Q: The target is a tetratricopeptide repeat protein from Prolixibacter, or possibly one domain of it: MNEKLTKAKEAYERGELEEVFSILNNDEINELDSTVNMLLGMSYYKMQEWGKALNCFNAVVSVEPENKNAKGYIDMIQNILKFYHKDRYNP

The starting binder is a nanobody, numbered sequentially along its chain: QVQLQESGGGLVQPGGSLRLSCAASGSISSRDVVGWYRQAPGKQREPVAISITEEKLLYAEPVKGRFTISRDNAQNKVYLQMNSLKPEDTAVYYCWLFRPRGATSSWGQGTQVTVSS

Predicted complex (target, then binder):
């Protein structure tokens, strides 16, 4: 677990997003883990996959309500989404 | 923490132009998201233009073709060129910056734009 997460963090820092997904989209990874969801969310954010990123960060906040980084990304993504759909909620 | 200061607002006739500037107290990187928002009396603050990257620009429908967002990262400045101004553009305009590292947003104090004959 920690070894795979360390490799995923290193891949993220290098911008190798396909490697991040390859490591973390695995049956051995807990999909509710806040560190995993934070890393996936930031990866989706770099791809401008706003809905998928938002889903990941919402999962972080559901477990860690005081996570400042997840809250910051959620607020920013919601501001971007106002340009697309003023009367919709887009997780 | 980045501080933002707007300037360039004022009173202008319909059909006129204004250029808003936003000075940042720290560096603006290519990864930062920058934008302009506005708030008219009795309304919520709304997005006007956002530069997600230097090449990915979003504009609110009422301002498309009239407003242009740009940035000068070397001088830590963000701009909003506003052409063909209408009375409906009257609002306080706010500069906004989001830093992905640390996931923080910063807001300016705003500059008044009034379009009136």
């Amino acid at each position: 677990m920690n070894e795979k997460l360390t490799k995923a963090k290193e891949a993220y820092e290098r911008g190798e997003l396909e490697e991040v997904f390859s490591i973390l989209n695995n049956d051995e990874i807990n999909e509710l883990d806040s560190t995993v969801n934070m890393l996936l969310g930031m990866s989706y954010y770099k791809m401008q996959e706003w809905g998928k990123a938002l889903n990941c960060f919402n999962a972080v906040v559901s477990v860690e309500p005081e996570n400042k980084n997840a809250k910051g990304y959620i607020d920013m993504i919601q501001n971007i989404l106002k340009f697309y759909h003023k009367d919709r909620y887009n997780p | 923490q980045v501080q933002l200061q707007e300037s360039g607002g004022g009173l202008v006739q319909p059909g006129g132009s204004l250029r808003l500037s936003c000075a940042a107290s720290g560096s603006i990187s290519s990864r930062d998201v920058v934008g302009w928002y506005r708030q008219a009396p009795g309304k919520q603050r709304e997005p006007v233009a956002i530069s997600i990257t230097e090449e990915k620009l979003l504009y609110a429908e009422p301002v498309k073709g009239r407003f242009t967002i740009s940035r000068d990262n070397a001088q830590n400045k963000v701009y909003l060129q506003m052409n063909s101004l209408k009375p409906e553009d009257t609002a306080v305009y706010y500069c906004w910056l989001f830093r992905p590292r640390g996931a923080t947003s910063s807001w300016g104090q705003g500059t008044q734009v009034t379009v009136s004959s």

How does it sit?

A: It lies against a largely helical surface. In CDR3, Trp96, Phe98, Pro100 and Ala103 cover target Tyr45, Asn69, Gly72, Tyr73 and Met76. CDR2's Ile50, Ile52 and Leu58 meet target Trp50, Ile80, Phe83 and Tyr84, while framework Tyr37 and Pro47 touch target Asn79 and Phe83. CDR1's Arg31 lies near target Lys46, a like charge. Every structure and outcome here is computed, not measured in a lab.

Q: I need a binder at least as good as the current lead, the starting design. Does Leu58Val clear that bar?

A: No, it is predicted to fall far short. Leu58 rests against target Phe83 and Tyr84, and the variant has no reliable placement. Valine may be too short to reach those rings.

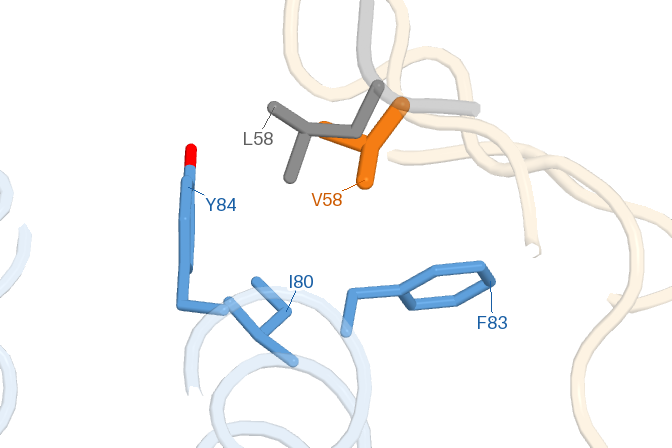
Leu58Val beside target Ile80, Phe83 and Tyr84, with the old side chain gray, the new one orange and target residues blue. These views use one predicted model apiece and draw its polar contacts as dashes; the text follows the consensus of the predictions, so the two can differ.

Q: Would ordering Phe98Val give me a better binder?

A: No, a much worse one is expected. Phe98 covers target Gly72, Tyr73 and Met76, whereas valine yields no dependable pose. Glycine leaves an exposed patch of helix that a flat ring probably covers better.

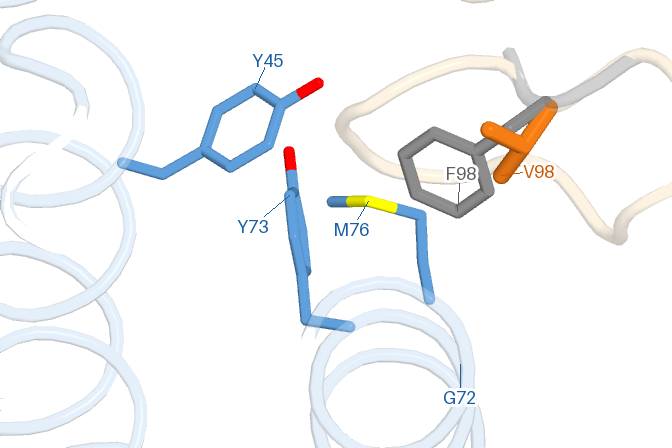
Phe98Val laid onto the earlier pose, near target Gly72, Tyr73 and Met76.

Q: How does Phe98Leu affect the thermodynamic favourability of binding?

A: It drops sharply in the prediction, and the docking becomes uncertain. Leucine is longer than valine, but greasy bulk apparently cannot replace the ring against target Gly72, Tyr73 and Met76.

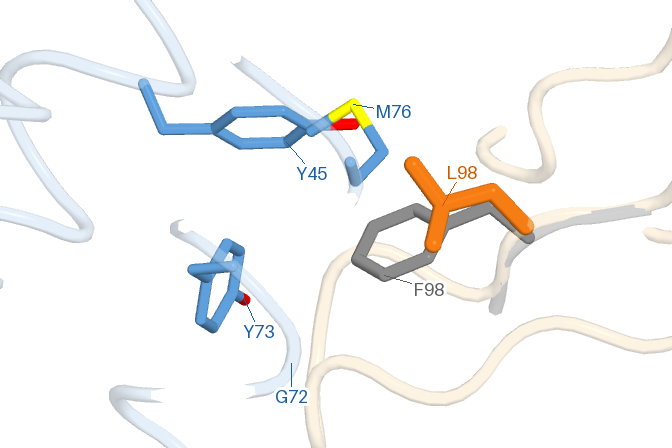
Phe98Leu overlaid on the earlier pose, with target Gly72, Tyr73 and Met76.

Q: Does Phe98Glu at least match the current lead?

A: No, it is modelled as far weaker, with no settled pose. Glutamate removes the ring and would put a charge against a mostly nonpolar patch, where shedding water is probably costly.

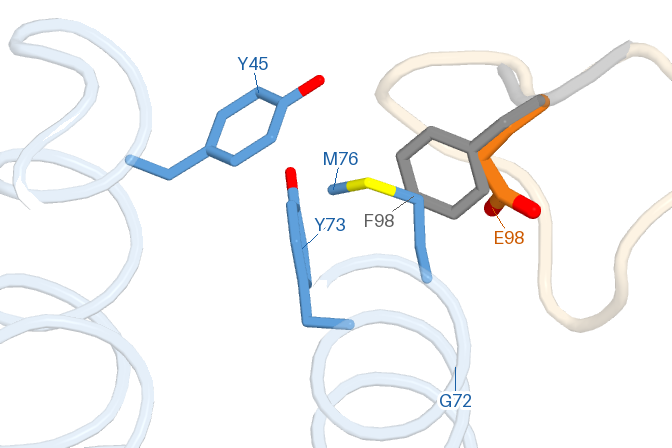
Phe98Glu placed in the earlier pose, beside target Gly72, Tyr73 and Met76.

Q: Would Ile52Lys get me a better binder?

A: No, a worse one is predicted. Ile52 nestles against target Trp50 and Ile80, while the lysine variant cannot be placed with confidence. A flexible, charged side chain plausibly suits these hydrophobic neighbours poorly.

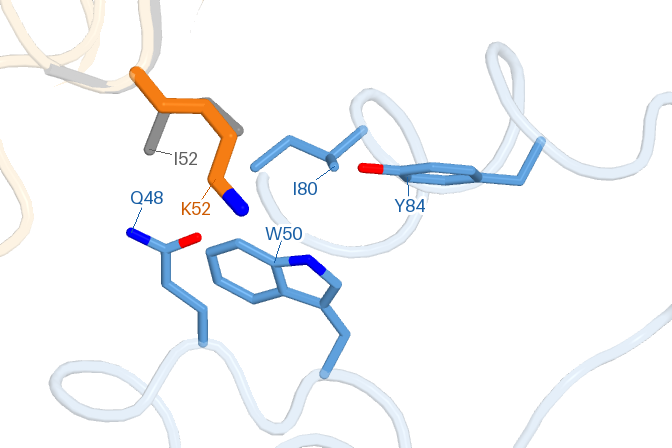
Ile52Lys laid onto the earlier pose, near target Trp50 and Ile80.

Q: What does Ala103Leu do to the favourability of binding?

A: It lowers it greatly, by prediction. Ala103 sits against target Asn69, Gly72 and Tyr73, and leucine leaves the pose unresolved. The larger side chain may be hard to accommodate so close to the helix.

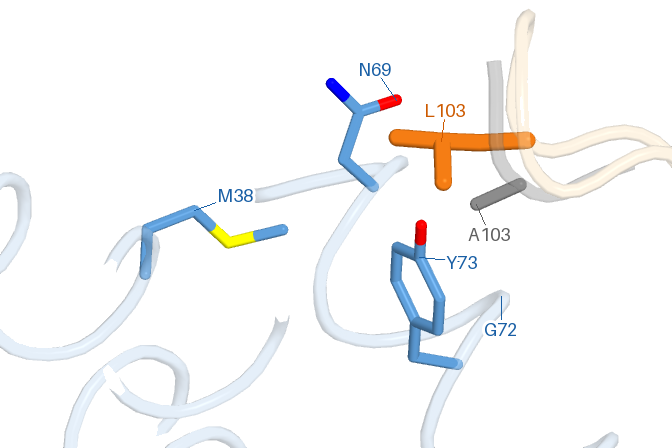
Ala103Leu overlaid on the earlier pose, near target Asn69, Gly72 and Tyr73.

Q: Does Phe98Ile clear the bar set by the current lead?

A: No, it is computed to miss by a wide margin, with no trustworthy pose. Like valine and leucine, isoleucine lacks a flat aromatic face, which target Gly72, Tyr73 and Met76 seem to favor.

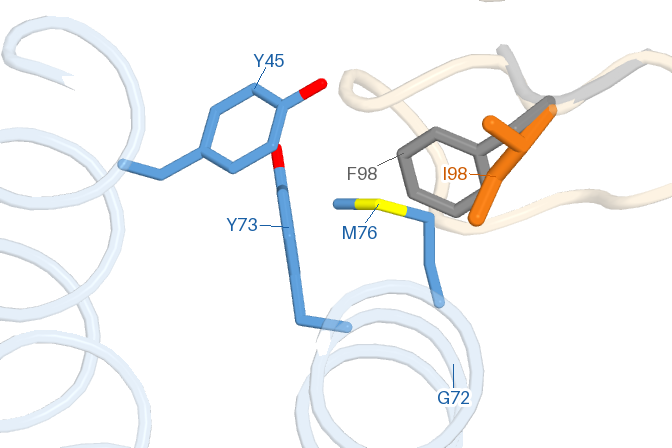
Phe98Ile placed in the earlier pose, with target Gly72, Tyr73 and Met76.

Q: Would ordering Val33Tyr/Pro100Phe improve on what I have?

A: No, expect a worse binder. Val33 only grazes target Tyr45, while Pro100 leans on it and makes a backbone hydrogen bond to target Tyr73. With both enlarged, no clear pose emerges, and either substitution could be responsible.

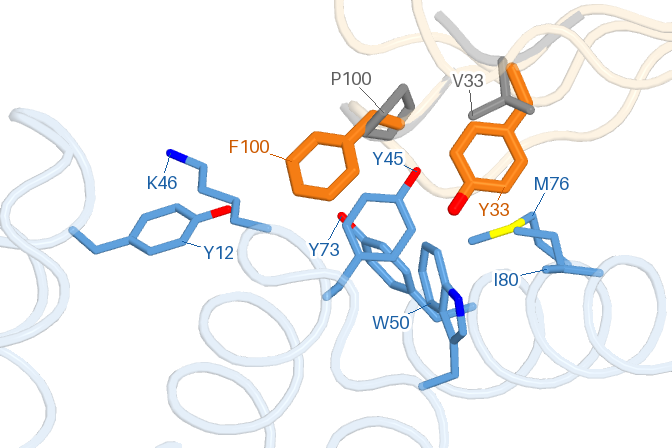
Val33Tyr/Pro100Phe laid onto the earlier pose, near target Tyr45, Lys46 and Tyr73.

Q: How is the favourability of binding affected by Ile52Tyr?

A: It goes down in the model, and the placement is uncertain. Tyrosine, like lysine, is longer and more polar than isoleucine, so the space by target Trp50 and Ile80 may prefer something compact and nonpolar.

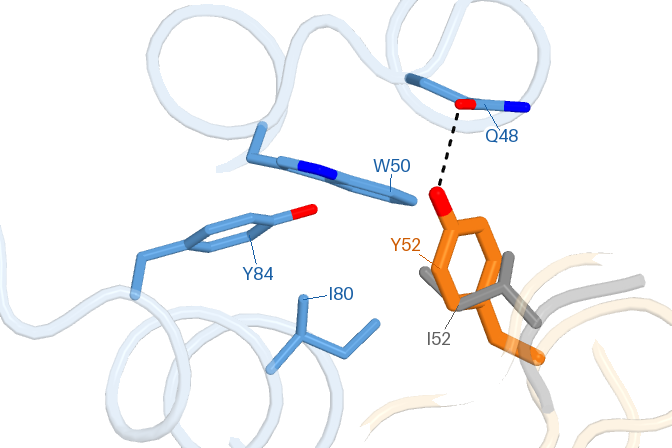
Ile52Tyr beside target Trp50, Ile80 and Tyr84.

Q: Is Leu58Gln/Tyr59Leu at least as good as the current lead?

A: No, it is predicted to fall short, without a convincing pose. Tyr59 scarcely reaches target Phe83, whereas Leu58 lies against both Phe83 and Tyr84. That makes the polar glutamine the likelier cause, though the pair does not isolate it.

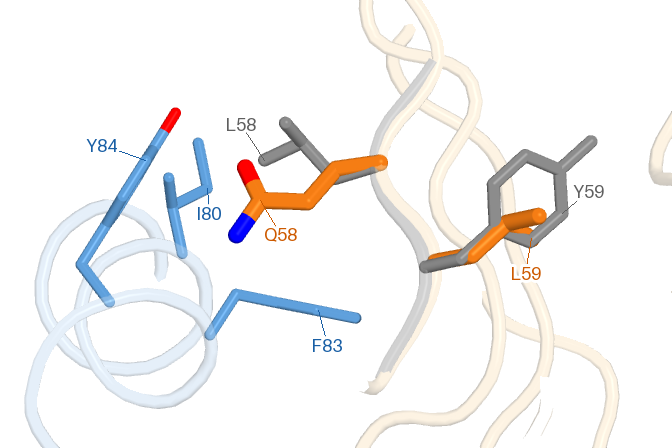
Leu58Gln/Tyr59Leu overlaid on the earlier pose, near target Ile80, Phe83 and Tyr84.

Q: Would ordering Tyr59Trp/Pro100Trp give me a better binder?

A: Yes, a much better one is predicted, and it becomes the current lead. Trp59, like the tyrosine, only brushes target Phe83. Trp100 loses proline's contact with target Tyr45 and its backbone hydrogen bond, and just skims target Tyr73. Elsewhere, binder Arg31 gains a salt bridge to target Glu13, and binder Tyr37 hydrogen-bonds to the backbone of target Asn79 and meets Phe83. The tryptophans' own contacts do not explain the gain, and neither can be credited alone.

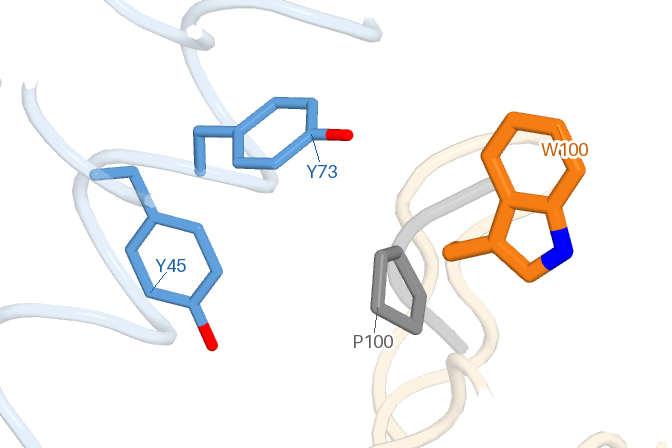
Pro100Trp beside target Tyr45 and Tyr73.

Q: With both tryptophans in place, how does Phe98Leu affect the favourability of binding?

A: The predicted fall is again steep, and no firm pose remains. Even this improved interface seems to depend on the ring over target Gly72, Tyr73 and Met76.

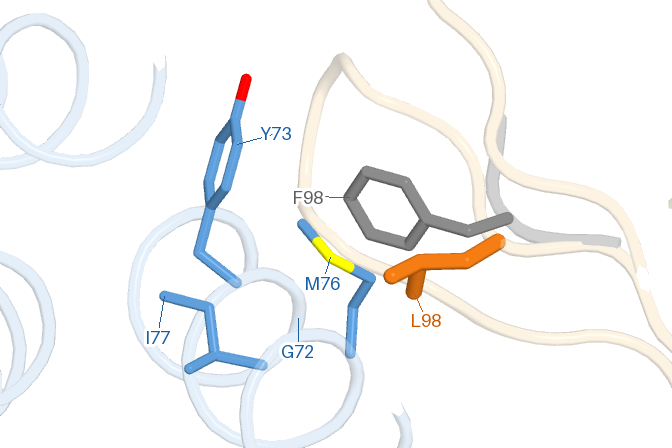
Phe98Leu laid onto the earlier pose, near target Gly72, Tyr73, Met76 and Ile77.

Q: Does Ala103Pro meet the standard of the current lead?

A: Yes, it is predicted to surpass it, and is carried forward. Proline keeps alanine's contacts with target Asn69 and Tyr73, but not Gly72. Binder Trp100 now meets target Met76, and binder Ser105 hydrogen-bonds to target Asp75, although Arg31's salt bridge and Phe98's contact with Gly72 disappear. Proline restricts the backbone, so it may hold CDR3 in a useful shape.

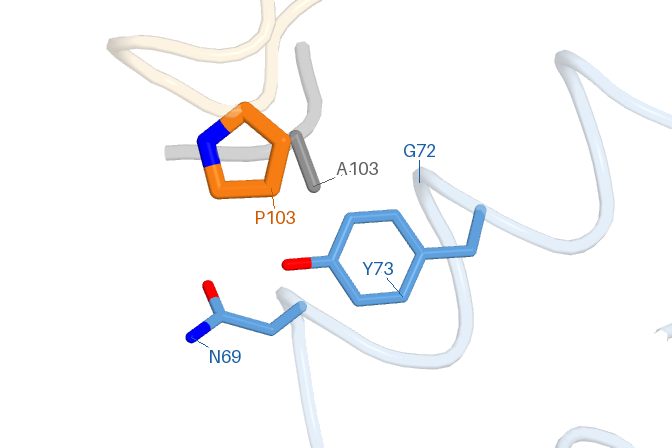
Ala103Pro beside target Asn69, Gly72 and Tyr73.

Q: Would Arg31Glu be a better binder to order?

A: Yes, the prediction is better, making it the current lead. Arg31 has no stable partner at this stage, whereas glutamate forms a salt bridge with target Lys46, so matching that positive charge probably helps. Binder Phe98 regains target Gly72, and binder Trp100 adds a hydrogen bond to target Tyr12 and packing against Met42. Ser105's hydrogen bond is lost.

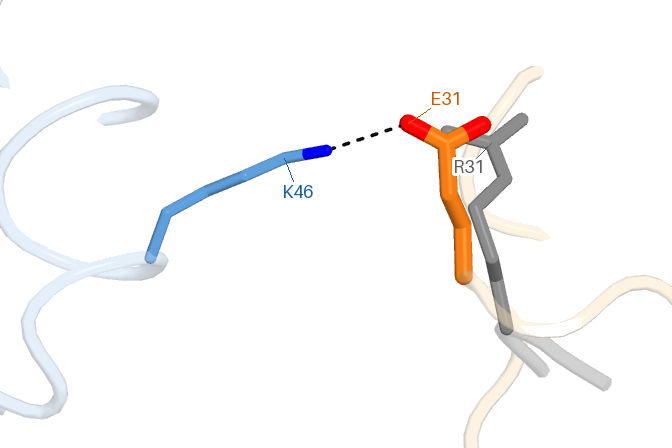
Arg31Glu beside target Lys46.

Q: What happens to the favourability of binding with Ile50Lys/Ile52Leu?

A: It is computed to drop greatly. Ile50 contacts target Ile80 and Phe83, and Ile52 contacts target Trp50 and Ile80. The variant has no credible pose. Burying lysine there looks costly, but leucine's different shape could also contribute.

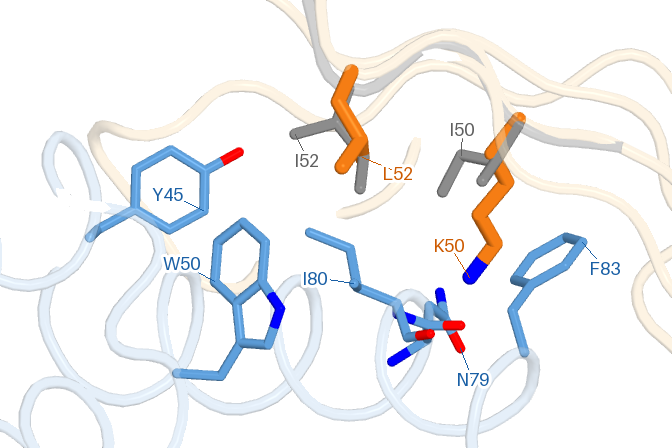
Ile50Lys/Ile52Leu overlaid on the earlier pose, near target Trp50, Ile80 and Phe83.

Q: Does Lys56Arg/Pro103Leu clear the bar?

A: No, it falls short in the prediction. Arg56 keeps lysine's contact with target Gln48 and adds hydrogen bonds to it and to target Tyr84. Leu103 touches target Asn69 and Tyr73 as proline does, and Ser105's hydrogen bond returns. However, the binder loses Glu31's salt bridge, Phe98's contact with Tyr73 and Trp100's bond to Tyr12. Removing proline may shift CDR3, though this step cannot separate the substitutions.

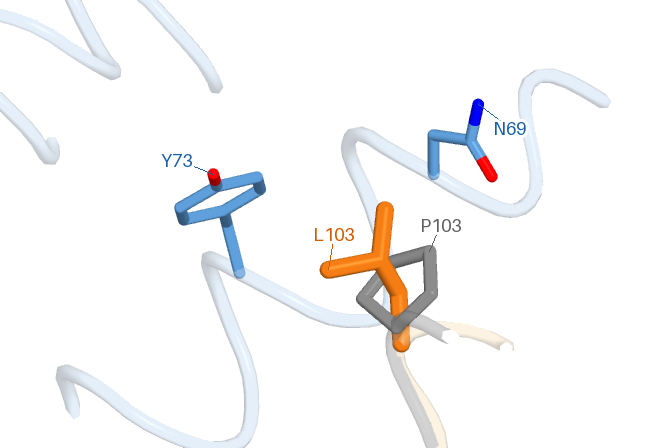
Pro103Leu beside target Asn69 and Tyr73.

Q: Would ordering Ile50Arg/Pro103Val give me something better?

A: No, a far worse binder is expected, and its pose is undetermined. Arginine would bring charge to Ile50's spot against target Ile80 and Phe83, while valine removes proline's constraint beside target Asn69 and Tyr73. Either or both could matter.

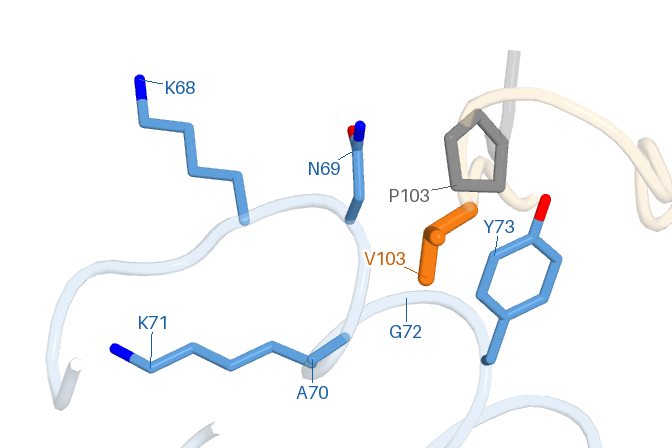
Pro103Val laid onto the earlier pose, near target Asn69, Gly72 and Tyr73.

Q: How does Leu58Gly/Trp100Tyr change the favourability of binding?

A: It falls steeply in the model, leaving no reliable pose. Glycine removes the side chain facing target Phe83 and Tyr84. Trp100 by now lies against target Met42, Tyr45, Lys46, Tyr73 and Met76, hydrogen-bonding to Tyr12 and, through its backbone, to Tyr73. Tyrosine may not fill that site, but its share of the loss is unknown.

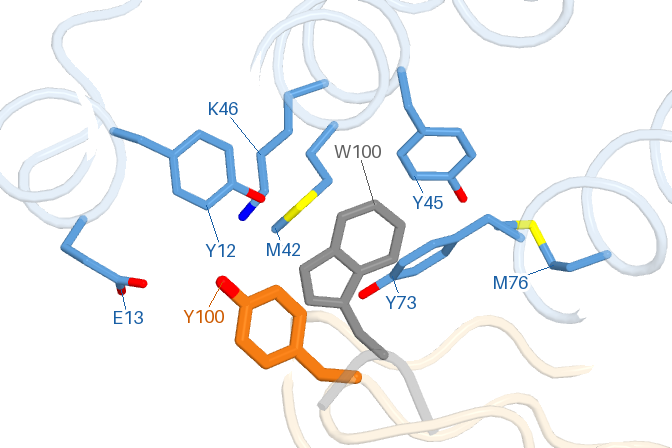
Trp100Tyr placed in the earlier pose, among target Tyr12, Met42, Tyr45, Lys46, Tyr73 and Met76.

Q: Does Ile52Glu/Leu58Tyr at least equal the current lead?

A: No, it is predicted to fall far below it. Glu52 keeps target Ile80 but trades Trp50 for packing and a hydrogen bond with Tyr45. Tyr58 retains target Phe83 and Tyr84 and adds Ile80. Meanwhile, binder Tyr37 loses its hydrogen bond to target Asn79 and its contact with Phe83, and binder Trp96 leaves Asn79. The new contacts seem not to repay these losses, whichever substitution causes them.

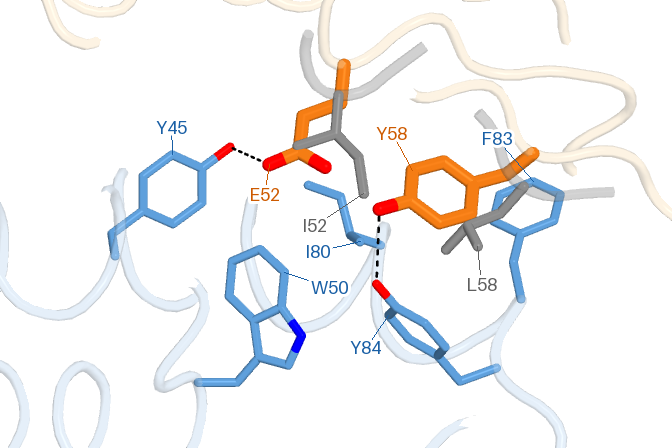
Ile52Glu/Leu58Tyr beside target Tyr45, Trp50, Ile80, Phe83 and Tyr84.

Q: Which design is best overall?

A: The one carrying Arg31Glu/Tyr59Trp/Pro100Trp/Ala103Pro, which has a confidently modelled interface and is predicted to bind far better than the start: QVQLQESGGGLVQPGGSLRLSCAASGSISSEDVVGWYRQAPGKQREPVAISITEEKLLWAEPVKGRFTISRDNAQNKVYLQMNSLKPEDTAVYYCWLFRWRGPTSSWGQGTQVTVSS

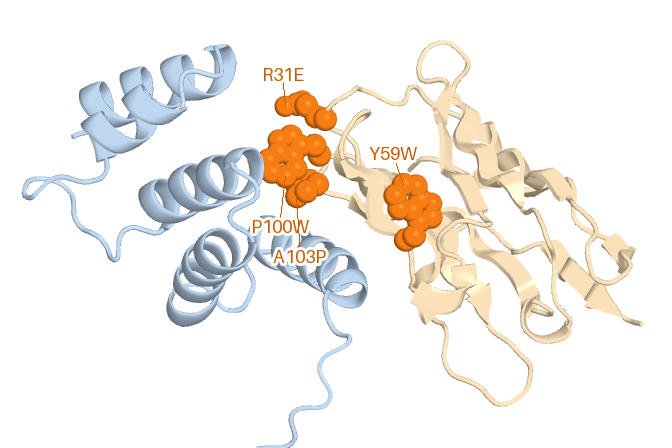
The final complex, with the target pale blue, the binder pale orange and the side chains that differ from the start as orange spheres.

Q: What does this target want from a binder?

A: The predictions favor a hydrophobic centre with complementary charges around it. In CDR3, they favor phenylalanine at 98 over target Gly72, Tyr73 and Met76, and proline at 103. Trp100 is broadly engaged, although its benefit is never separated from Trp59's. In CDR2, they favor keeping Ile50, Ile52 and Leu58 against target Trp50, Ile80, Phe83 and Tyr84, supported by binder Tyr37, Pro47 and Trp96. At the edges, binder Glu31 pairs with target Lys46, binder Glu61 with target Lys86, and binder Arg101 with target Glu13, though only position 31 is tested.

They disfavor aliphatic or acidic replacements at 98, lysine or tyrosine at 52, valine at 58 and leucine at 103. Charge at 50 also looks unfavourable, on evidence from paired substitutions alone. New hydrogen bonds are not enough to improve predicted binding when established contacts give way elsewhere.